A protein surface that mixes exposed hydrophobic side chains with arginines poses a double problem: a binder must cover the greasy patches while leaving each charge a partner or access to water. The site considered here, on a phosphoadenosine phosphosulfate reductase family protein, was such a surface, and the binder was a helical miniprotein of 85 residues. Every structure and binding effect below was predicted by computation, not measured.

Target: MTPIDHANEVIASVRQKTDRAILFYSCGKDSEVLLDLMAPHFKEIVCVFMYFVKGLDHIDNYLRAVKARYANVTILQVPHWTLTRVLRCGLYCIPNPNVKLLSLKDVDESVRMKTGISYSFYGMKQSDGMNRCLMLRGYENEAISNTNKVYPLSKWKKSDVMAYIKAKKLPEPISYNKNKSQGLTFLPEVFDYLRRHYPQDLEKIYKVFPLSRNILLRYDEEKRAAAQIQAK

Starting binder: GPMTRKEAEDEQLRINQRVFRAVQRSFSALEAEDYESAEKILLDLIEILKEEDRESIFEENKRRIRNIISSGKEELEMVQEKLRQ

Predicted complex (target, then binder):
Amino acid sequence: MTPIDHANEVIASVRQKTDRAILFYSCGKDSEVLLDLMAPHFKEIVCVFMYFVKGLDHIDNYLRAVKARYANVTILQVPHWTLTRVLRCGLYCIPNPNVKLLSLKDVDESVRMKTGISYSFYGMKQSDGMNRCLMLRGYENEAISNTNKVYPLSKWKKSDVMAYIKAKKLPEPISYNKNKSQGLTFLPEVFDYLRRHYPQDLEKIYKVFPLSRNILLRYDEEKRAAAQIQAK
Amino acid sequence: GPMTRKEAEDEQLRINQRVFRAVQRSFSALEAEDYESAEKILLDLIEILKEEDRESIFEENKRRIRNIISSGKEELEMVQEKLRQ
């Protein structure tokens, strides 16, 4: 059975149980492919985007295009579960000890309650690493957990994902140089990209994470120092 | 500006970047429900942070490190409870 035949079998089996599905949608390659595979099957797909900073224009522009491409998609934006750790610990901001630590499971359950949907789809693959491989091999059809989490890309490799994107002419996902599809990170190259292309978003980030302003200051210092050494 | 303040800010930035990277490493284990790996990652992070606390000469940075250790211990306890089940 090919990876795409397996994915279609998994989706079809869930479709027999529900007209509506939740998809945790990261704006990355895997979630883009998964959405395209799911769109013909469900009456509604609630795409959940988990943010670190609410209201970033480059994200909202991308999500608007997704909604325009698929008539049955609803966008729901919620805080990323890891944001609770960043805010509690005070990474790039003043620590807030009152923030309750949440898990991905907590976010999933909250979204299920809000939407009334019982099935959540994720773009994770066995090829993503040992932890993902061990988890997914233990599930029904290597794709369906006993808590209705569904992983249709389970048997896909990165090359299968890229081939599907090319064959279907899907739009390019959001990229920040070499940044991965885990959303906003505090990497100098990501901030430099935002400074050049979306300076208003960088200002929104600084309002939430004011201590992150030093990232570009030190990045610029390091680049100037490196340029002076090479000029000698 | 005063060199001591810049040195404290540079140390804080380095610690933030190191902690954030370690938190990202734990994400894959927790998303995979691999609580054994999550426990190991959290224990390793806490030990690294204890060393950073001992070596830092900046009191504000030490306070931030201790906050991170406290939060990490809370998450470690939740992971260890899962392992007992």

Each mutant was made from, and compared with, the best design so far, called the incumbent.

## Phe20 to Ile, Phe27 to Leu

Both swaps lay in the binder's first helix, where Phe20 rested against target Val86, Leu91, Thr185 and Phe186, and Phe27 against target Trp81 and Thr82. The mutant was predicted to engage the target far less tightly than the incumbent. No reliable bound structure emerged. Smaller aliphatic side chains probably covered these patches poorly, though either swap could have been responsible.

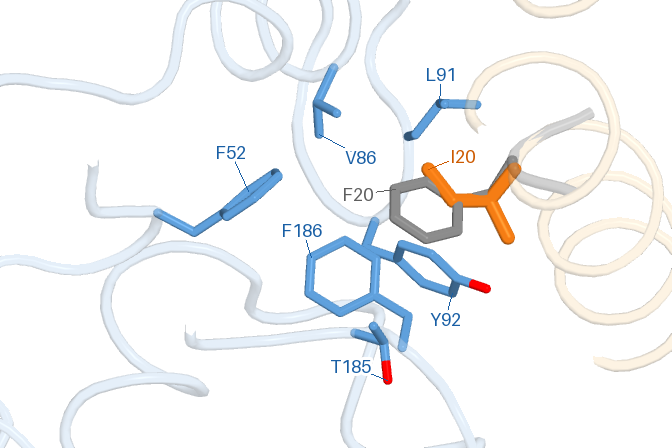
Phe20 to Ile, with the old side chain gray, the new one orange, and target residues including Val86, Leu91 and Phe186 blue. Dashes in these pictures mark polar contacts in a single prediction; the discussion ignores those that don't recur across predictions.

## Asp34 to Ser, Arg64 to Val

Binder Asp34, in a loop, touched target Asn131, while binder Arg64, in the third helix, hydrogen-bonded to the backbone of target Gly90 and Cys93. This mutant was expected to associate far less readily, and it could not be placed with confidence. Valine's side chain cannot donate hydrogen bonds, a plausible cause, although neither swap was tested alone.

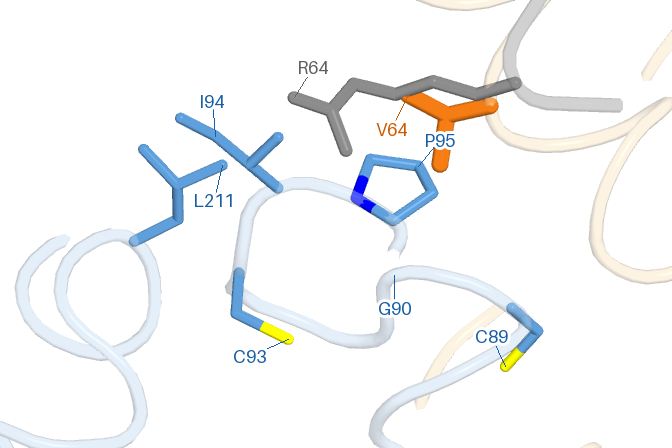
Arg64 to Val, near target Gly90, Cys93 and Pro95.

## Glu75 to Tyr

Glu75, in the binder's third helix, formed a salt bridge with target Arg85. The swap greatly weakened predicted binding and left the bound arrangement uncertain. A bulky, neutral ring presumably could not replace the carboxylate as the arginine's partner.

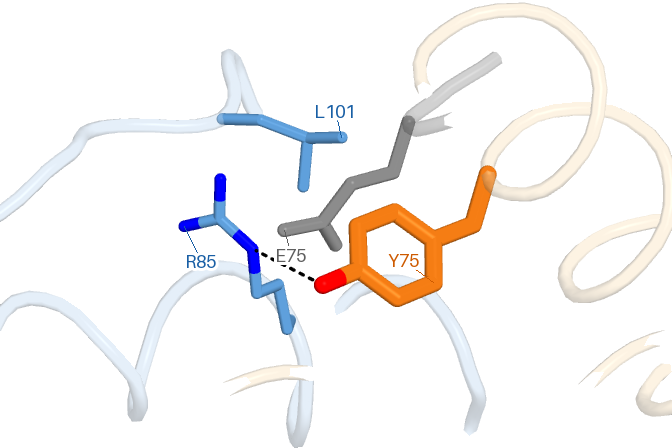
Glu75 to Tyr, near target Arg85 and Leu101.

## Ala22 to Ile

Ala22, in the binder's first helix, had no consistent contact with the target. With isoleucine in place, the binder was predicted to outbind the incumbent by a wide margin, and the swap was kept.

Ile22 also stayed off the target. Binder Asn16 gained a hydrogen bond to the backbone of target Tyr92, while binder Phe20 and Ile68 lost some packing. These shifts hardly explain the gain; better packing within the binder is one possibility.

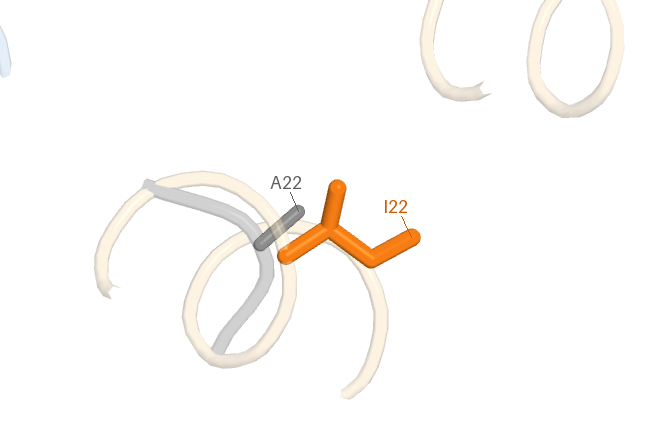
Ala22 to Ile, with no target residue close enough to draw.

## Ser71 to Phe

Ser71, in the binder's third helix, touched target Cys89. The prediction was for a better binder, which became the incumbent. Phe71 reached target Arg85 and Leu101 as well as Cys89, and binder Asn67 gained a hydrogen bond to the backbone of target Arg88. A nonpolar side chain probably covered this patch better than a small hydroxyl did.

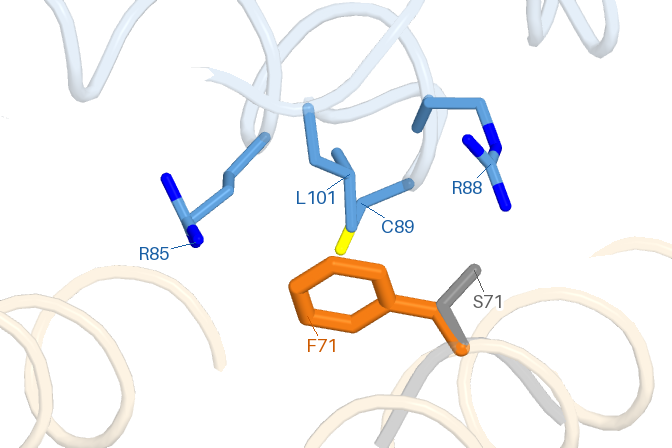
Ser71 to Phe, near target Arg85, Arg88, Cys89 and Leu101.

## Gly72 to Val

Neighbouring binder Gly72 made no lasting target contact. The valine mutant was modelled as engaging about as tightly as the incumbent and was set aside. Val72 found no target partner either, although binder Asn16 recovered a backbone hydrogen bond to target Tyr92 that the previous swap had cost.

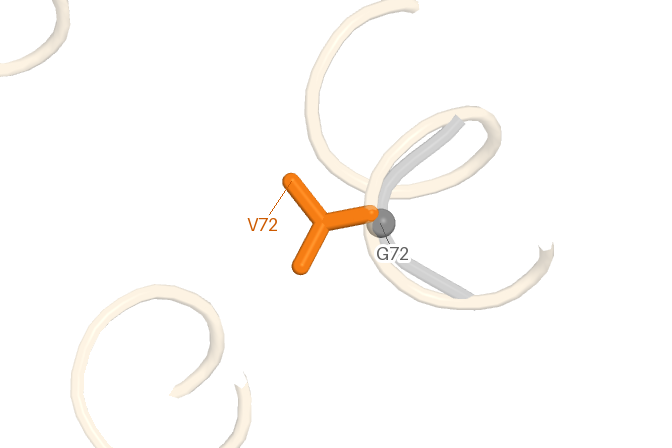
Gly72 to Val, with no target residue within drawing range.

## Asp10 to Val

Asp10, in the binder's first helix, made a salt bridge with target Arg218. The mutant was predicted to associate about as readily as the incumbent, which stayed. Valine lost the contact, perhaps cheaply because water competes with exposed ion pairs.

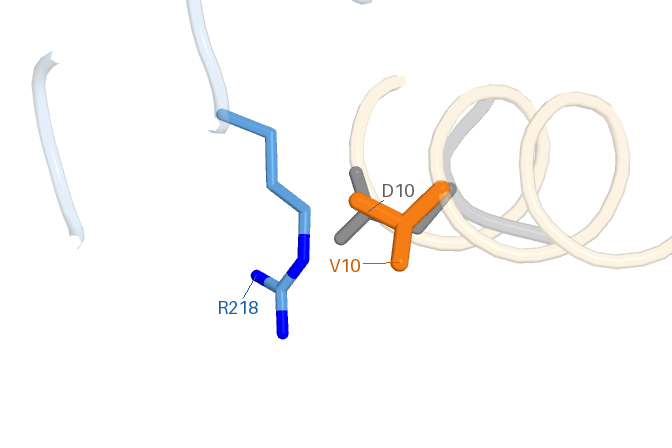
Asp10 to Val, near target Arg218.

## Asn16 to His

Asn16, in the binder's first helix, lay against target Leu91 and Tyr92. The swap had essentially no effect on computed binding and was dropped. Histidine kept both contacts and hydrogen-bonded to the Tyr92 backbone, but binder Phe20 lost touch with target Leu91, possibly offsetting that gain.

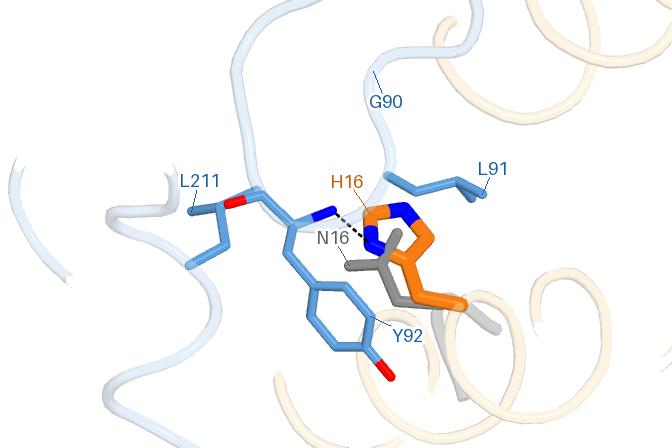
Asn16 to His, near target Leu91 and Tyr92.

## Lys6 to Arg, Glu31 to Ala

At opposite ends of the binder's first helix, Lys6 paired with target Glu221 near target Arg218, and Glu31 paired with target Arg132 while touching target Leu104 and Met124. With both swaps, predicted binding roughly matched that of the incumbent, which remained. Arg6 preserved its salt bridge, whereas Ala31 only grazed target Trp81 and Leu104. The Glu31 bridge thus seemed dispensable, at least alongside Arg6.

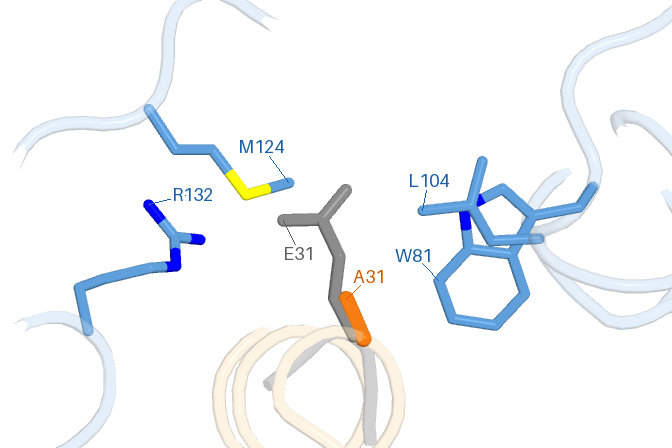
Glu31 to Ala, near target Trp81, Leu104, Met124 and Arg132.

## Phe27 to Met, Asn67 to Leu

Binder Phe27 covered target Trp81, Thr82 and Arg85. In the binder's third helix, Asn67 touched target Pro95 and hydrogen-bonded to the backbone of target Arg88 and Cys89. The prediction was for a poorer binder, and neither swap was kept. Met27 no longer reached Thr82, and Leu67 retained only Pro95. Losing either the ring or the hydrogen bonds could account for this.

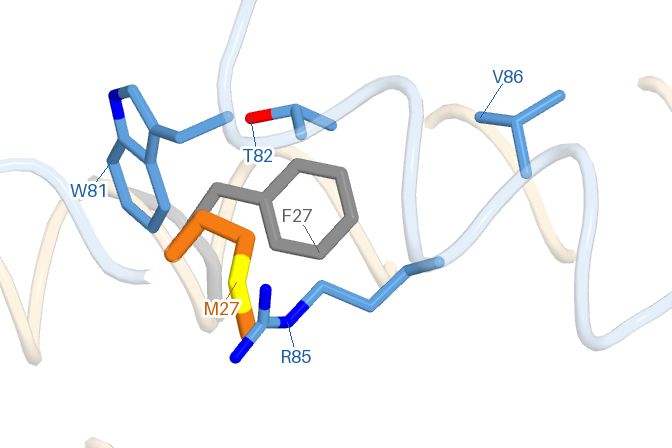
Phe27 to Met, near target Trp81, Thr82 and Arg85.

## Asn16 to His, Ala32 to Asp

Binder Asn16 touched target Leu91 and Tyr92, and Ala32, ending the same helix, touched target Asn131. The mutant was expected to engage about as tightly as the incumbent and was not adopted. His16 behaved as before, while Asp32 traded its contact for a salt bridge with target Arg132. The extra polar bonds may have merely repaid the cost of shedding water.

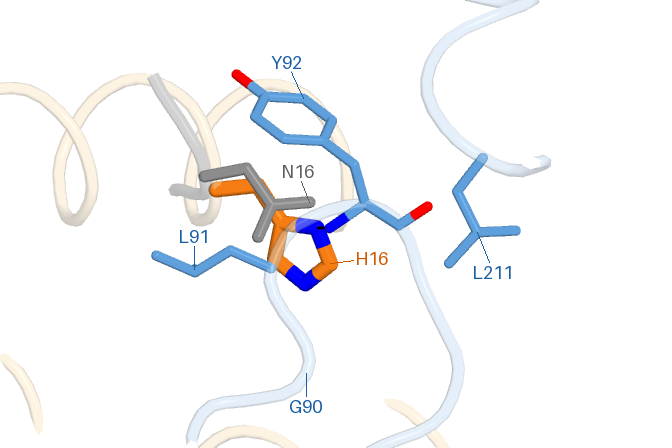
Asn16 to His, beside target Gly90, Leu91 and Tyr92.

## Phe27 to Ile, Asn67 to Thr

These swaps again replaced the binder's ring on target Trp81, Thr82 and Arg85, and its amide bonded to the target backbone at Arg88 and Cys89. The mutant was predicted to associate far less readily and was discarded. Ile27 touched the same residues, but Thr67 lost the hydrogen bonds. That loss, the missing flat ring, or the poor helix-forming tendency of beta-branched residues may have contributed.

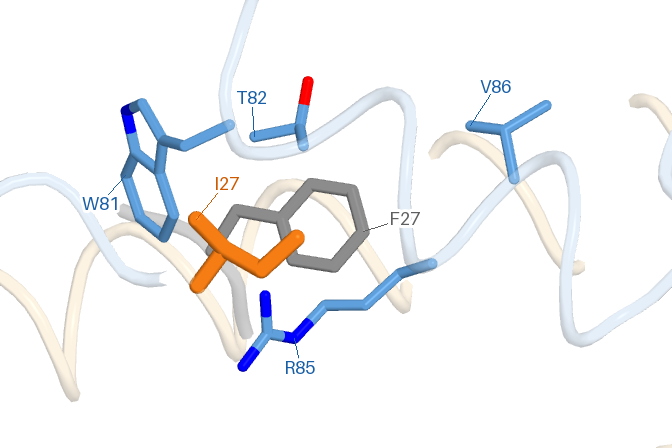
Phe27 to Ile, near target Trp81, Thr82 and Arg85.

## Val23 to Leu, Phe71 to Val

Val23, in the binder's first helix, brushed target Leu91, while binder Phe71 covered target Arg85, Cys89 and Leu101. Together the swaps improved predicted binding, and both were carried forward.

Leu23 lightly touched target Cys89 and Leu91, and Val71 met target Arg88, Cys89 and Leu101. Binder Leu13, Asn16 and Gln17 all gained contacts with target Tyr92. Redistributing bulk between the helices may have seated the binder better, but neither swap can be credited alone.

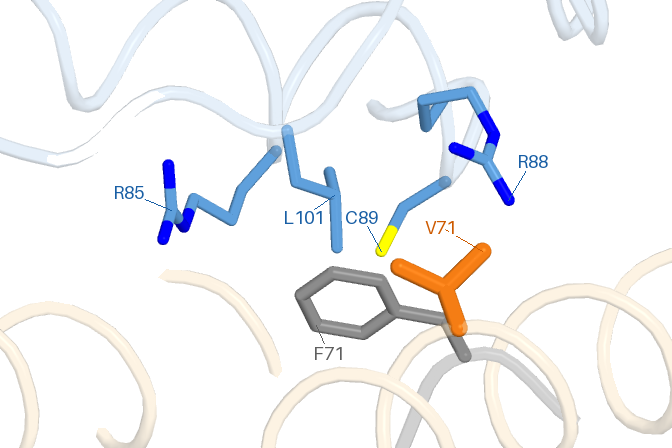
Phe71 to Val, near target Arg85, Arg88, Cys89 and Leu101.

## Gln17 to Phe, Phe27 to Tyr

Binder Gln17 leaned on target Tyr92 and shared a backbone hydrogen bond with it, while binder Phe27 covered target Trp81, Thr82 and Arg85. With both swaps, the binder roughly matched the incumbent in modelled affinity and did not replace it. Phe17 kept the hydrogen bond but packed against target Phe186 and Leu187 instead. Tyr27 preserved the old contacts, suggesting that either aromatic ring suited this patch.

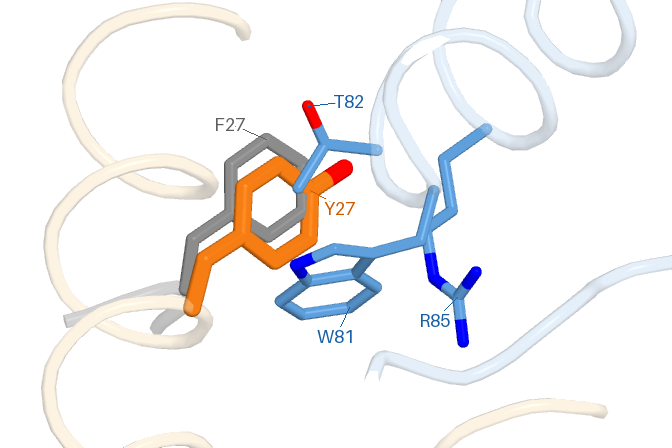
Phe27 to Tyr, near target Trp81, Thr82 and Arg85.

## Ser28 to Asp, Arg64 to Lys

Ser28, in the binder's first helix, just reached target Arg132, and binder Arg64 bonded to the backbone of target Gly90 and Cys93. The prediction put this mutant on par with the incumbent, which stood. Asp28 formed a salt bridge with Arg132, while binder Gln17 lost its hydrogen bond to target Tyr92. Lys64 kept the backbone bonds, consistent with a need for a long, positively charged donor there.

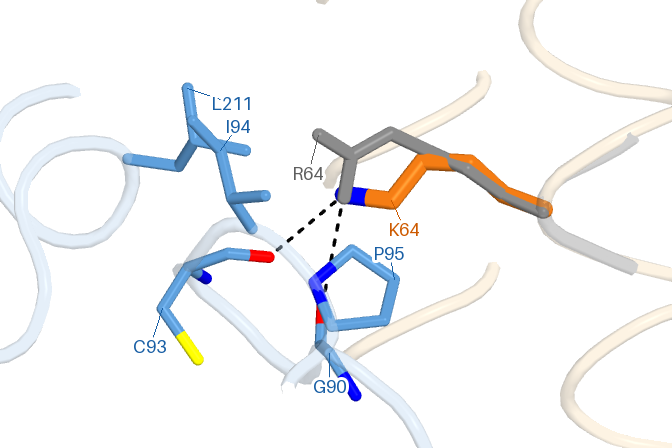
Arg64 to Lys, near target Gly90, Cys93 and Pro95.

## What the predictions favored

The best design carried Ala22 to Ile, Val23 to Leu and Ser71 to Val, and was predicted to bind far better than the start.

Final binder: GPMTRKEAEDEQLRINQRVFRILQRSFSALEAEDYESAEKILLDLIEILKEEDRESIFEENKRRIRNIISVGKEELEMVQEKLRQ

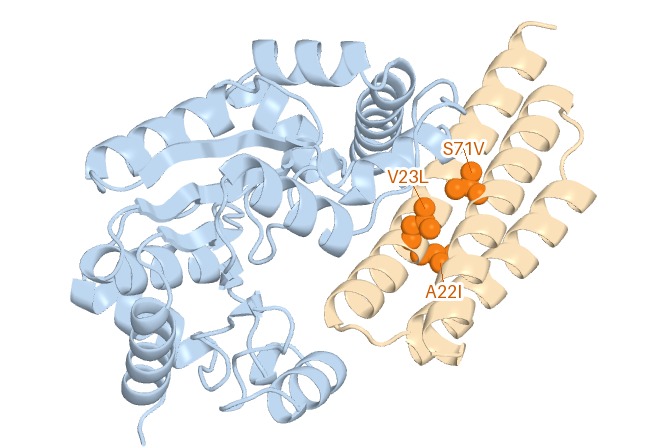
The whole final complex, with the target pale blue, the binder pale orange, and side chains that differ from the start as orange spheres.

The predictions favored a hydrophobic center on the binder: Phe20 against target Leu91 and Phe186, an aromatic residue at 27 against target Trp81, and a nonpolar residue at 71 over target Cys89 and Leu101, best as valine together with binder Leu23. They also strongly favored isoleucine at binder position 22, outside the interface.

Around that center, they favored binder Glu75 opposite target Arg85, and donors for the target's backbone: arginine or lysine at binder position 64 and asparagine at 67. Salt bridges at binder positions 10, 28, 31 and 32 seemed to matter little. The swaps to avoid were those removing the charge at 75, the rings at 20 and 27, or the donors at 64 and 67, although the evidence on rings and donors came only from paired swaps.